The binder covered a stretch of β-strands on the serine/threonine-protein kinase BtrW from Polaromonas vacuolata, along with a tryptophan from a neighboring helix. This surface offered hydrophobic side chains, a few polar groups and a strand backbone open to hydrogen bonding. The binder was a nanobody (VHH) of 126 residues. All structures and binding effects described here were predicted by computation, and none was measured at the bench.

Target sequence: MAAKQKSLFAYQLLSQLVNIDALRSAFSHWCESVAIPGNVIADLVLVLDELVTNIVEHAYQGNANGCIELIARVEHCCVILTLRDYAFAFNPCEVAAANIEESVETRSIGGLGLYFVREKTNSMSYQRVSVGEHQANQLEIRKCWAADAPLTA

Starting nanobody sequence: EVQLLESGGGLVQAGDSLRLSCAASGRTSGIVLMGWFRQAPGKEREFVAAILLILDSTYYADSVKGRFTISRDNAKNTVYLQMNSLKPEDTAIYYCAAGNVFVEDYAGDPSEYAYWGQGTQVTVSS

Backbone model:
Amino acid sequence: MAAKQKSLFAYQLLSQLVNIDALRSAFSHWCESVAIPGNVIADLVLVLDELVTNIVEHAYQGNANGCIELIARVEHCCVILTLRDYAFAFNPCEVAAANIEESVETRSIGGLGLYFVREKTNSMSYQRVSVGEHQANQLEIRKCWAADAPLTA
Amino acid sequence: EVQLLESGGGLVQAGDSLRLSCAASGRTSGIVLMGWFRQAPGKEREFVAAILLILDSTYYADSVKGRFTISRDNAKNTVYLQMNSLKPEDTAIYYCAAGNVFVEDYAGDPSEYAYWGQGTQVTVSS
């Protein structure tokens, strides 16, 4: 069954790895409430873990008071995640490209996760945006699933 | 911790306008949602309006649509409720509330809000 359209989820956290557990729990509950398929939820949770870890470690680099914002929505049979942070300009897509040449076992912590994100999502794009008087890194990812035929649930 | 302070309540005549303010202080960095609820004597607390701070999206109870407007001032961590065309049935204690999580279908559910103000009385006489 297709997930409920126009249902929004939003969450804000400080740039500390300990905060990821609460985000994961809230996000998973939202995913279930809008009927996102279980295998998609599992992939999205892992993707979210890797993306937030990347922001904490590479964008904020020890600043534990940085703001990270997540917006998620469902459009048809896709989940769109938008992650925003207010650190210096940092494009994780460039980091992921730099780590493609390494084997999975030898990649740095951040690089391995971004390779995985690209494998589990349909698209990932970055832009530097203005939010009020601030500049922000904004990462948008899209994960889609096929609408299931009846009885395949 | 987050502290919410409402102001602007009072006694007015039917048809008048009134503007409520809610100032948030403390550890506000995790707040994505702010809203207003009201409670008349002997009744359950009911949703009035909410604003999703990340997108400035607004949500209203049917009973106040077209009469009330929620807005905010980012520089002051303050949310406003402009109440126009007030009616005696709008008489209630108005509570400011804030949440760390936004789920659109549940913006009117008090359980989605972690922080609450002490309330400000609005009384509308005939």

Residues are numbered sequentially along each chain, not by an antibody scheme, and all mutations were in the nanobody.

In the starting model, CDR3 lay along a target strand, with Phe102 and Glu104 making backbone-to-backbone hydrogen bonds to target Ala10 and Leu8, respectively. In the same loop, Val101 met target Phe9 and Tyr11, Val103 rested on target Trp30, and Asp105 formed a salt bridge with target Lys4. CDR1 sat over target Tyr11 and Gln12, and CDR2 over target Glu69 and Ile71.

## Mutant 1: G30I/F102L

G30I/F102L was predicted to weaken binding greatly. Binder Gly30 had grazed target Gln12, while the Phe102 ring had lain against target Leu8 and Ala10. The mutant could not be placed reliably on the target. A branched residue may have constrained CDR1, or leucine may have replaced the ring poorly, but the two effects were not separated.

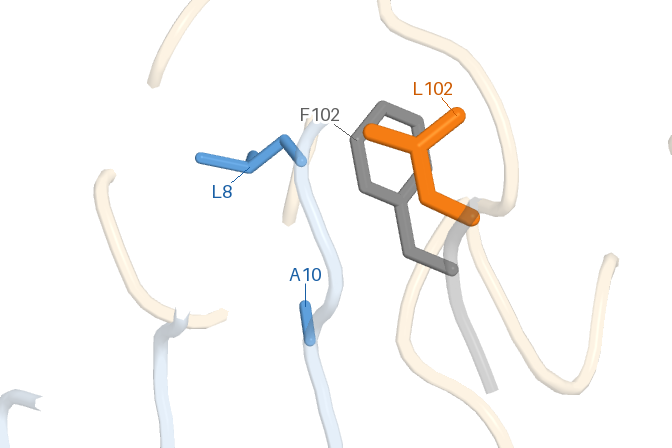
F102L is shown near target Leu8 and Ala10, with the old side chain gray, the new one orange and the target's residues blue. Dashes in these pictures mark polar contacts in a single prediction; the discussion ignores those that don't recur across predictions.

## Mutant 2: L55F

L55F, in CDR2, was expected to hurt. Leucine had contacted target Ile71, and phenylalanine kept that contact while also reaching target Thr82 and Arg84. Touching more of the target brought no benefit, perhaps because a rigid ring fitted this spot less comfortably than an aliphatic chain.

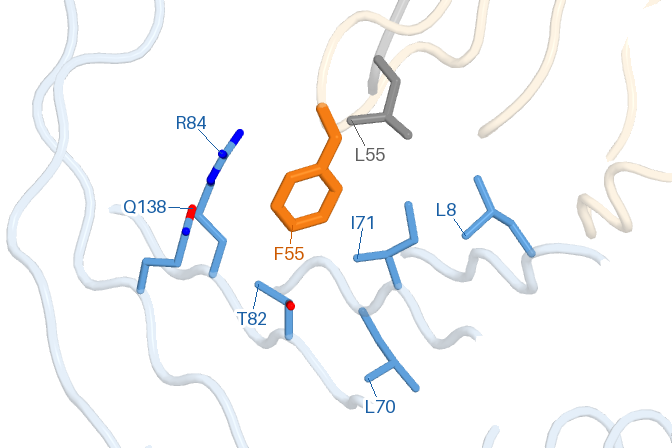
L55F is shown among target residues including Ile71, Thr82 and Arg84.

## Mutant 3: F102M/V103Q

F102M/V103Q was computed to be strongly unfavorable. The original CDR3 pair had covered target Leu8, Ala10 and Trp30, and no dependable model of the new contacts emerged. Removing a ring and putting a polar amide beside the tryptophan could each have disturbed this hydrophobic patch.

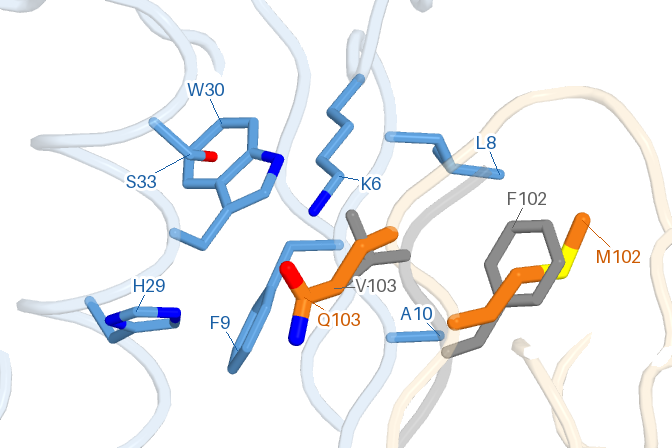
F102M/V103Q appears with target residues including Leu8, Ala10 and Trp30.

## Mutant 4: L55M

L55M left predicted binding essentially unchanged and was not kept. Methionine leaned on target Ile71 as leucine had, suggesting that a flexible hydrophobic chain of similar size could do the same job. Elsewhere, binder Ser29 picked up a contact with target Leu14, to no net advantage.

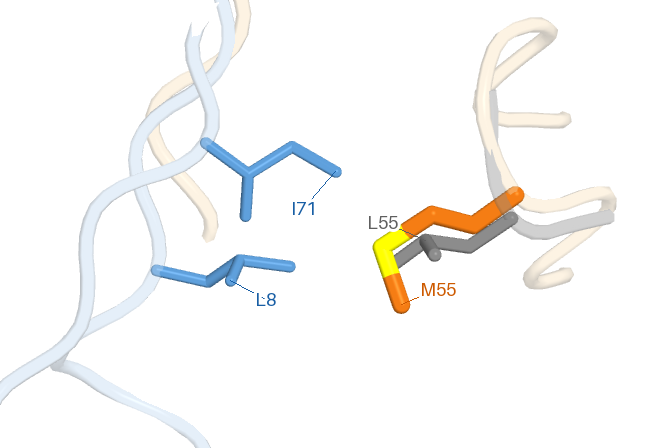
L55M is drawn beside target Leu8 and Ile71.

## Mutant 5: N100L/F102L

N100L/F102L was expected to hurt severely. Binder Asn100 had only skimmed target Ala10, Tyr11 and Gln12, whereas Phe102 had been closely engaged with the strand. The mutant's placement was too uncertain to interpret. Sharing F102L with mutant 1 cast suspicion on the lost ring, without clearing N100L.

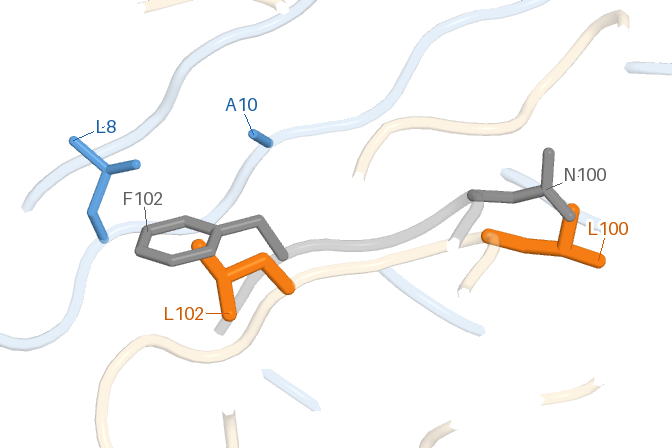
N100L/F102L is shown with target Leu8 and Ala10.

## Mutant 6: L55Y

The prediction for L55Y was weaker binding. Tyrosine touched target Ile71, like leucine, and its hydroxyl gained no hydrogen bond to the target. With both aromatic replacements unfavorable and methionine neutral, ring shape or bulk seemed the likely problem.

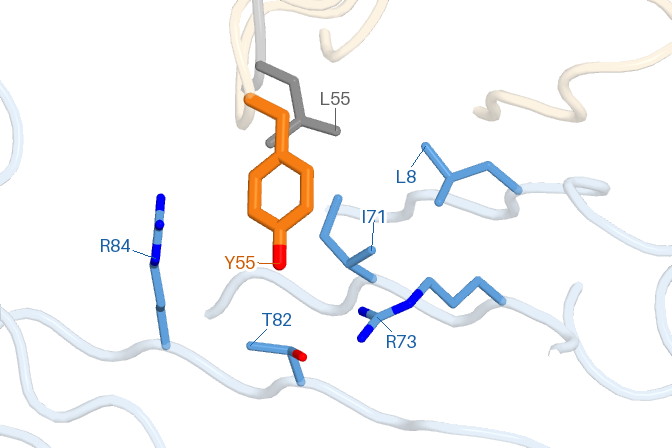
L55Y appears among target Leu8, Ile71, Arg73, Thr82 and Arg84.

## Mutant 7: N100K

N100K was predicted to strengthen binding, and it replaced the starting sequence as the working design. Lysine stayed at the margin of the interface, brushing target Tyr11 and Gln12 but no longer Ala10. In CDR1, Gly30 gained a backbone hydrogen bond to target Gln12, and Ser29 met target Leu14. Lysine formed no salt bridge with the target, so it may have acted indirectly, by settling the neighboring loop.

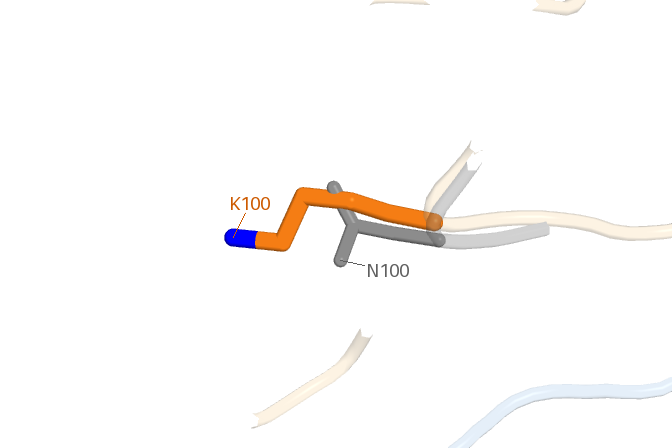
N100K is shown with no target residue close enough to be drawn.

## Mutant 8: L52I/F102M

Added to the N100K design, L52I/F102M was computed to be highly unfavorable. Binder Leu52 and Phe102 had both rested on target Ala10, with the ring also covering target Leu8. No trustworthy bound arrangement was found. Losing the ring was again a plausible cause, although altered branching at position 52 could have contributed.

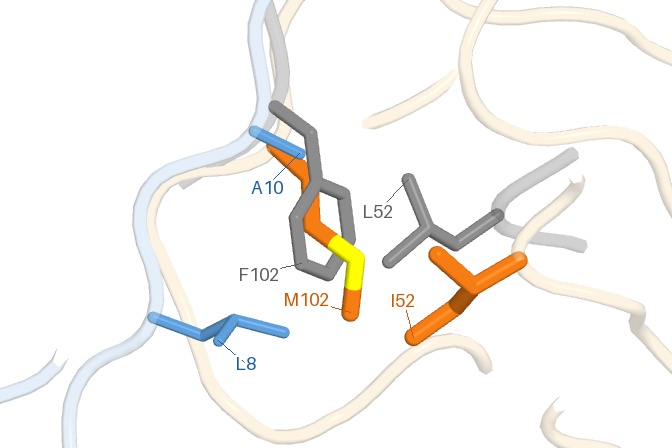
L52I/F102M is drawn next to target Leu8 and Ala10.

## Mutant 9: D105E/A114D

D105E/A114D was expected to help, and both mutations joined N100K in the working design. By this stage binder Asp105 had made only glancing contact with target Lys6 and Ser7. Glutamate, one methylene longer, formed a hydrogen bond to that serine. Binder position 114 had no lasting target contact before or after, and Gly30 lost its bond to target Gln12. The extra reach offered a reasonable explanation, but D105E was never tested alone.

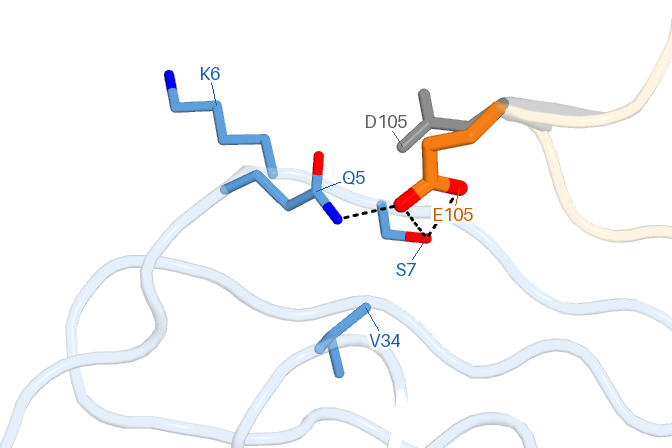
D105E is shown with target Gln5, Lys6, Ser7 and Val34.

## Mutant 10: S29F

S29F was computed to be about neutral, so serine stayed. Where serine had contacted target Leu14, phenylalanine spread across target Gln12, Leu13, Leu14 and Cys67. The contacts did not explain why this wider footprint earned nothing.

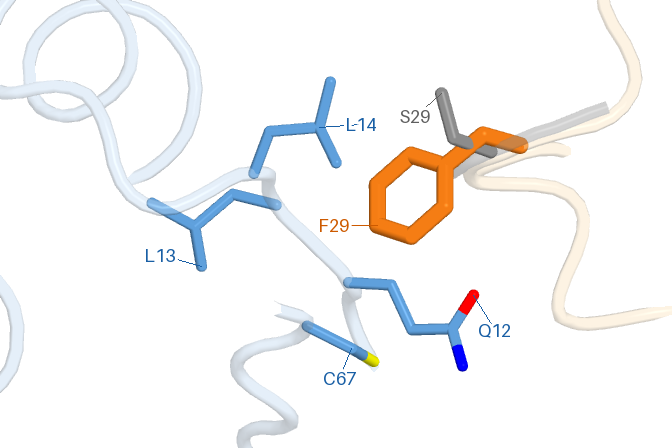
S29F appears beside target Gln12, Leu13, Leu14 and Cys67.

## Mutant 11: G108P

G108P made no appreciable difference to predicted binding and was not carried forward. Neither residue engaged the target consistently. Proline restricts the backbone far more than glycine, so this part of CDR3 apparently tolerated stiffening without profiting from it.

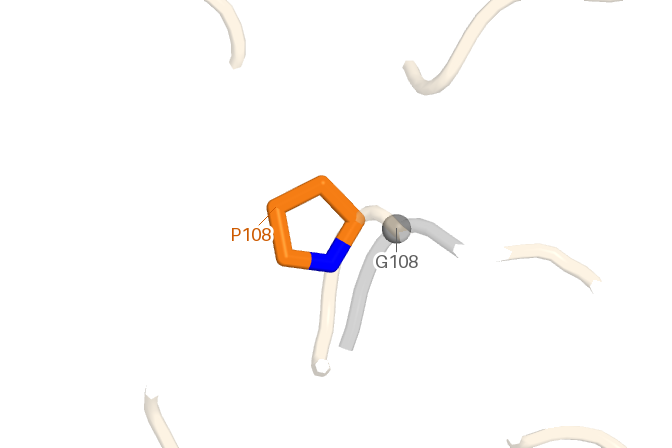
G108P is shown without target residues, as none lay near enough.

## Mutant 12: G30Y/F102L

G30Y/F102L was predicted to weaken binding sharply. Binder Tyr30 reached target Leu13 and Leu14, where glycine had only grazed target Gln12. Binder Leu102 kept the backbone hydrogen bond to target Ala10 and the contact with target Leu8, but no longer packed against the alanine.

Other contacts disappeared too: binder Ser29 with target Leu14, binder Leu52 with target Ala10, and binder Val103 with target Trp30. The Phe102 ring may have helped seat the surrounding loops, though the bulky tyrosine could also have displaced them.

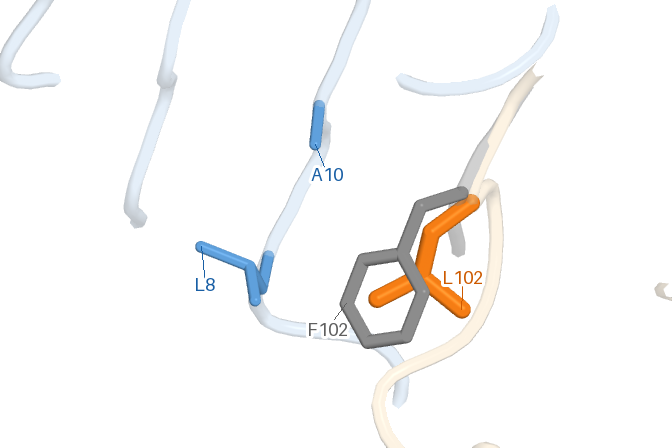
F102L is drawn against target Leu8 and Ala10.

## Mutant 13: L52N/E112R

L52N/E112R was computed to be favorable, and both mutations entered the working design. Binder Leu52 had pressed on target Ala10, whereas asparagine only lightly touched target Leu8 and Ala10. Binder position 112 made no persistent target contact with either charge. Meanwhile, binder Gly30 regained its backbone hydrogen bond to target Gln12, and binder Leu55 added a contact with target Leu8. The loops may have settled more closely, but neither mutation could be credited separately.

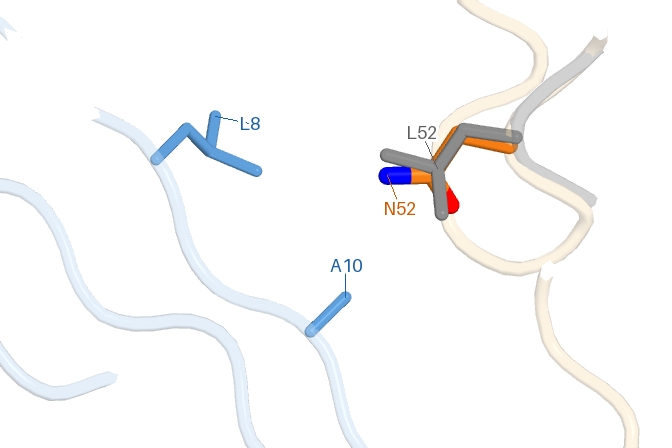
L52N is shown near target Leu8 and Ala10.

## Mutant 14: S29G/I54V

S29G/I54V was expected to hurt. Glycine gave up the serine's contact with target Leu14 and merely brushed target Gln12. Valine retained the isoleucine's contacts with target Glu69 and Ile71 and added target Ala10. A looser CDR1 or a smaller hydrophobic side chain in CDR2 could have accounted for the decline.

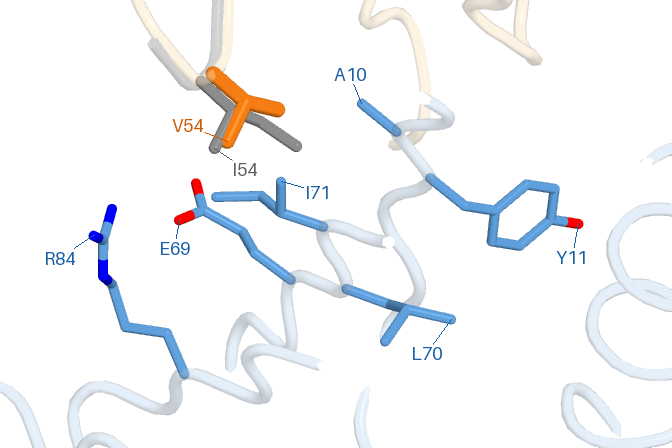
I54V appears with target residues including Ala10, Glu69 and Ile71.

## Mutant 15: F102V/E105T

Much weaker binding was predicted for F102V/E105T. It removed both the ring lying on target Leu8 and Ala10 and the glutamate bonded to target Ser7, and the resulting complex could not be modelled with confidence. Both replacements were short and β-branched, and either may have fallen short of its partners.

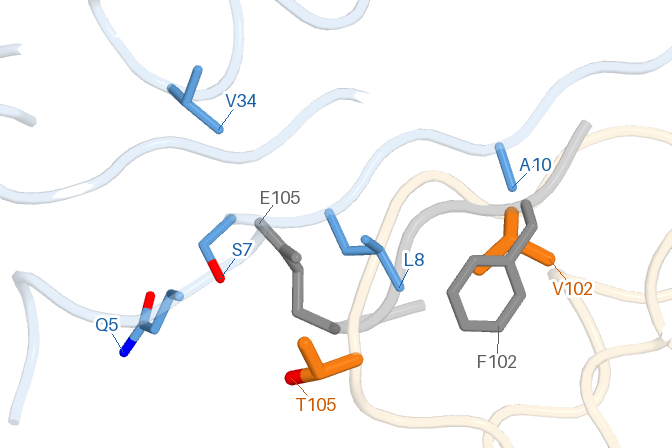
F102V/E105T is shown with target residues including Ser7, Leu8 and Ala10.

## The final design

The best design was mutant 13, which carried L52N/N100K/D105E/E112R/A114D relative to the start. It was predicted to bind far better than the starting nanobody, with a confidently modelled interface.

Final nanobody sequence: EVQLLESGGGLVQAGDSLRLSCAASGRTSGIVLMGWFRQAPGKEREFVAAINLILDSTYYADSVKGRFTISRDNAKNTVYLQMNSLKPEDTAIYYCAAGKVFVEEYAGDPSRYDYWGQGTQVTVSS

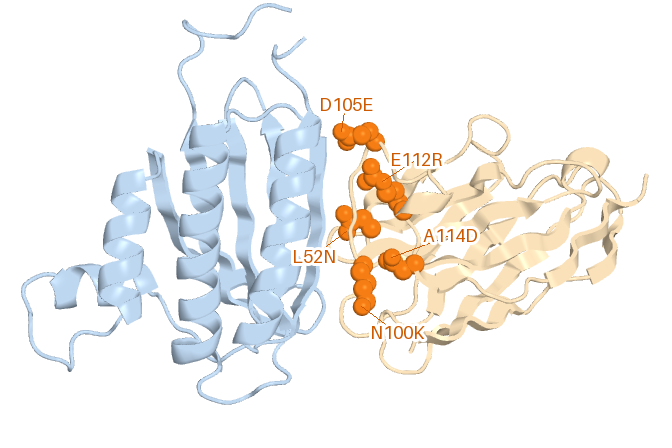
The whole final complex is shown with the target pale blue, the binder pale orange and the side chains that differ from the start as orange spheres.

## What this target wants from a binder

The predictions favored a CDR3 paired through its backbone with target Leu8 and Ala10, with hydrophobic side chains at binder Val101, Phe102 and Val103 covering that strand and target Trp30. On either side, binder Val32 lay on target Tyr11 and Gln12, and binder Ile54 and Leu55 on target Ile71. Position 55 suited leucine or methionine. Lysine was preferred to asparagine at position 100. A glutamate at 105, reaching target Ser7, was favored together with Asp114, and a polar Asn52 together with Arg112.

The clearest thing to avoid was replacing binder Phe102. Every mutant with leucine, methionine or valine there was predicted to bind far worse, although each carried a second mutation. The predictions also disfavored aromatic rings at position 55 and shrinking positions 29 and 54 together, and they gave no reward for a larger footprint at position 29.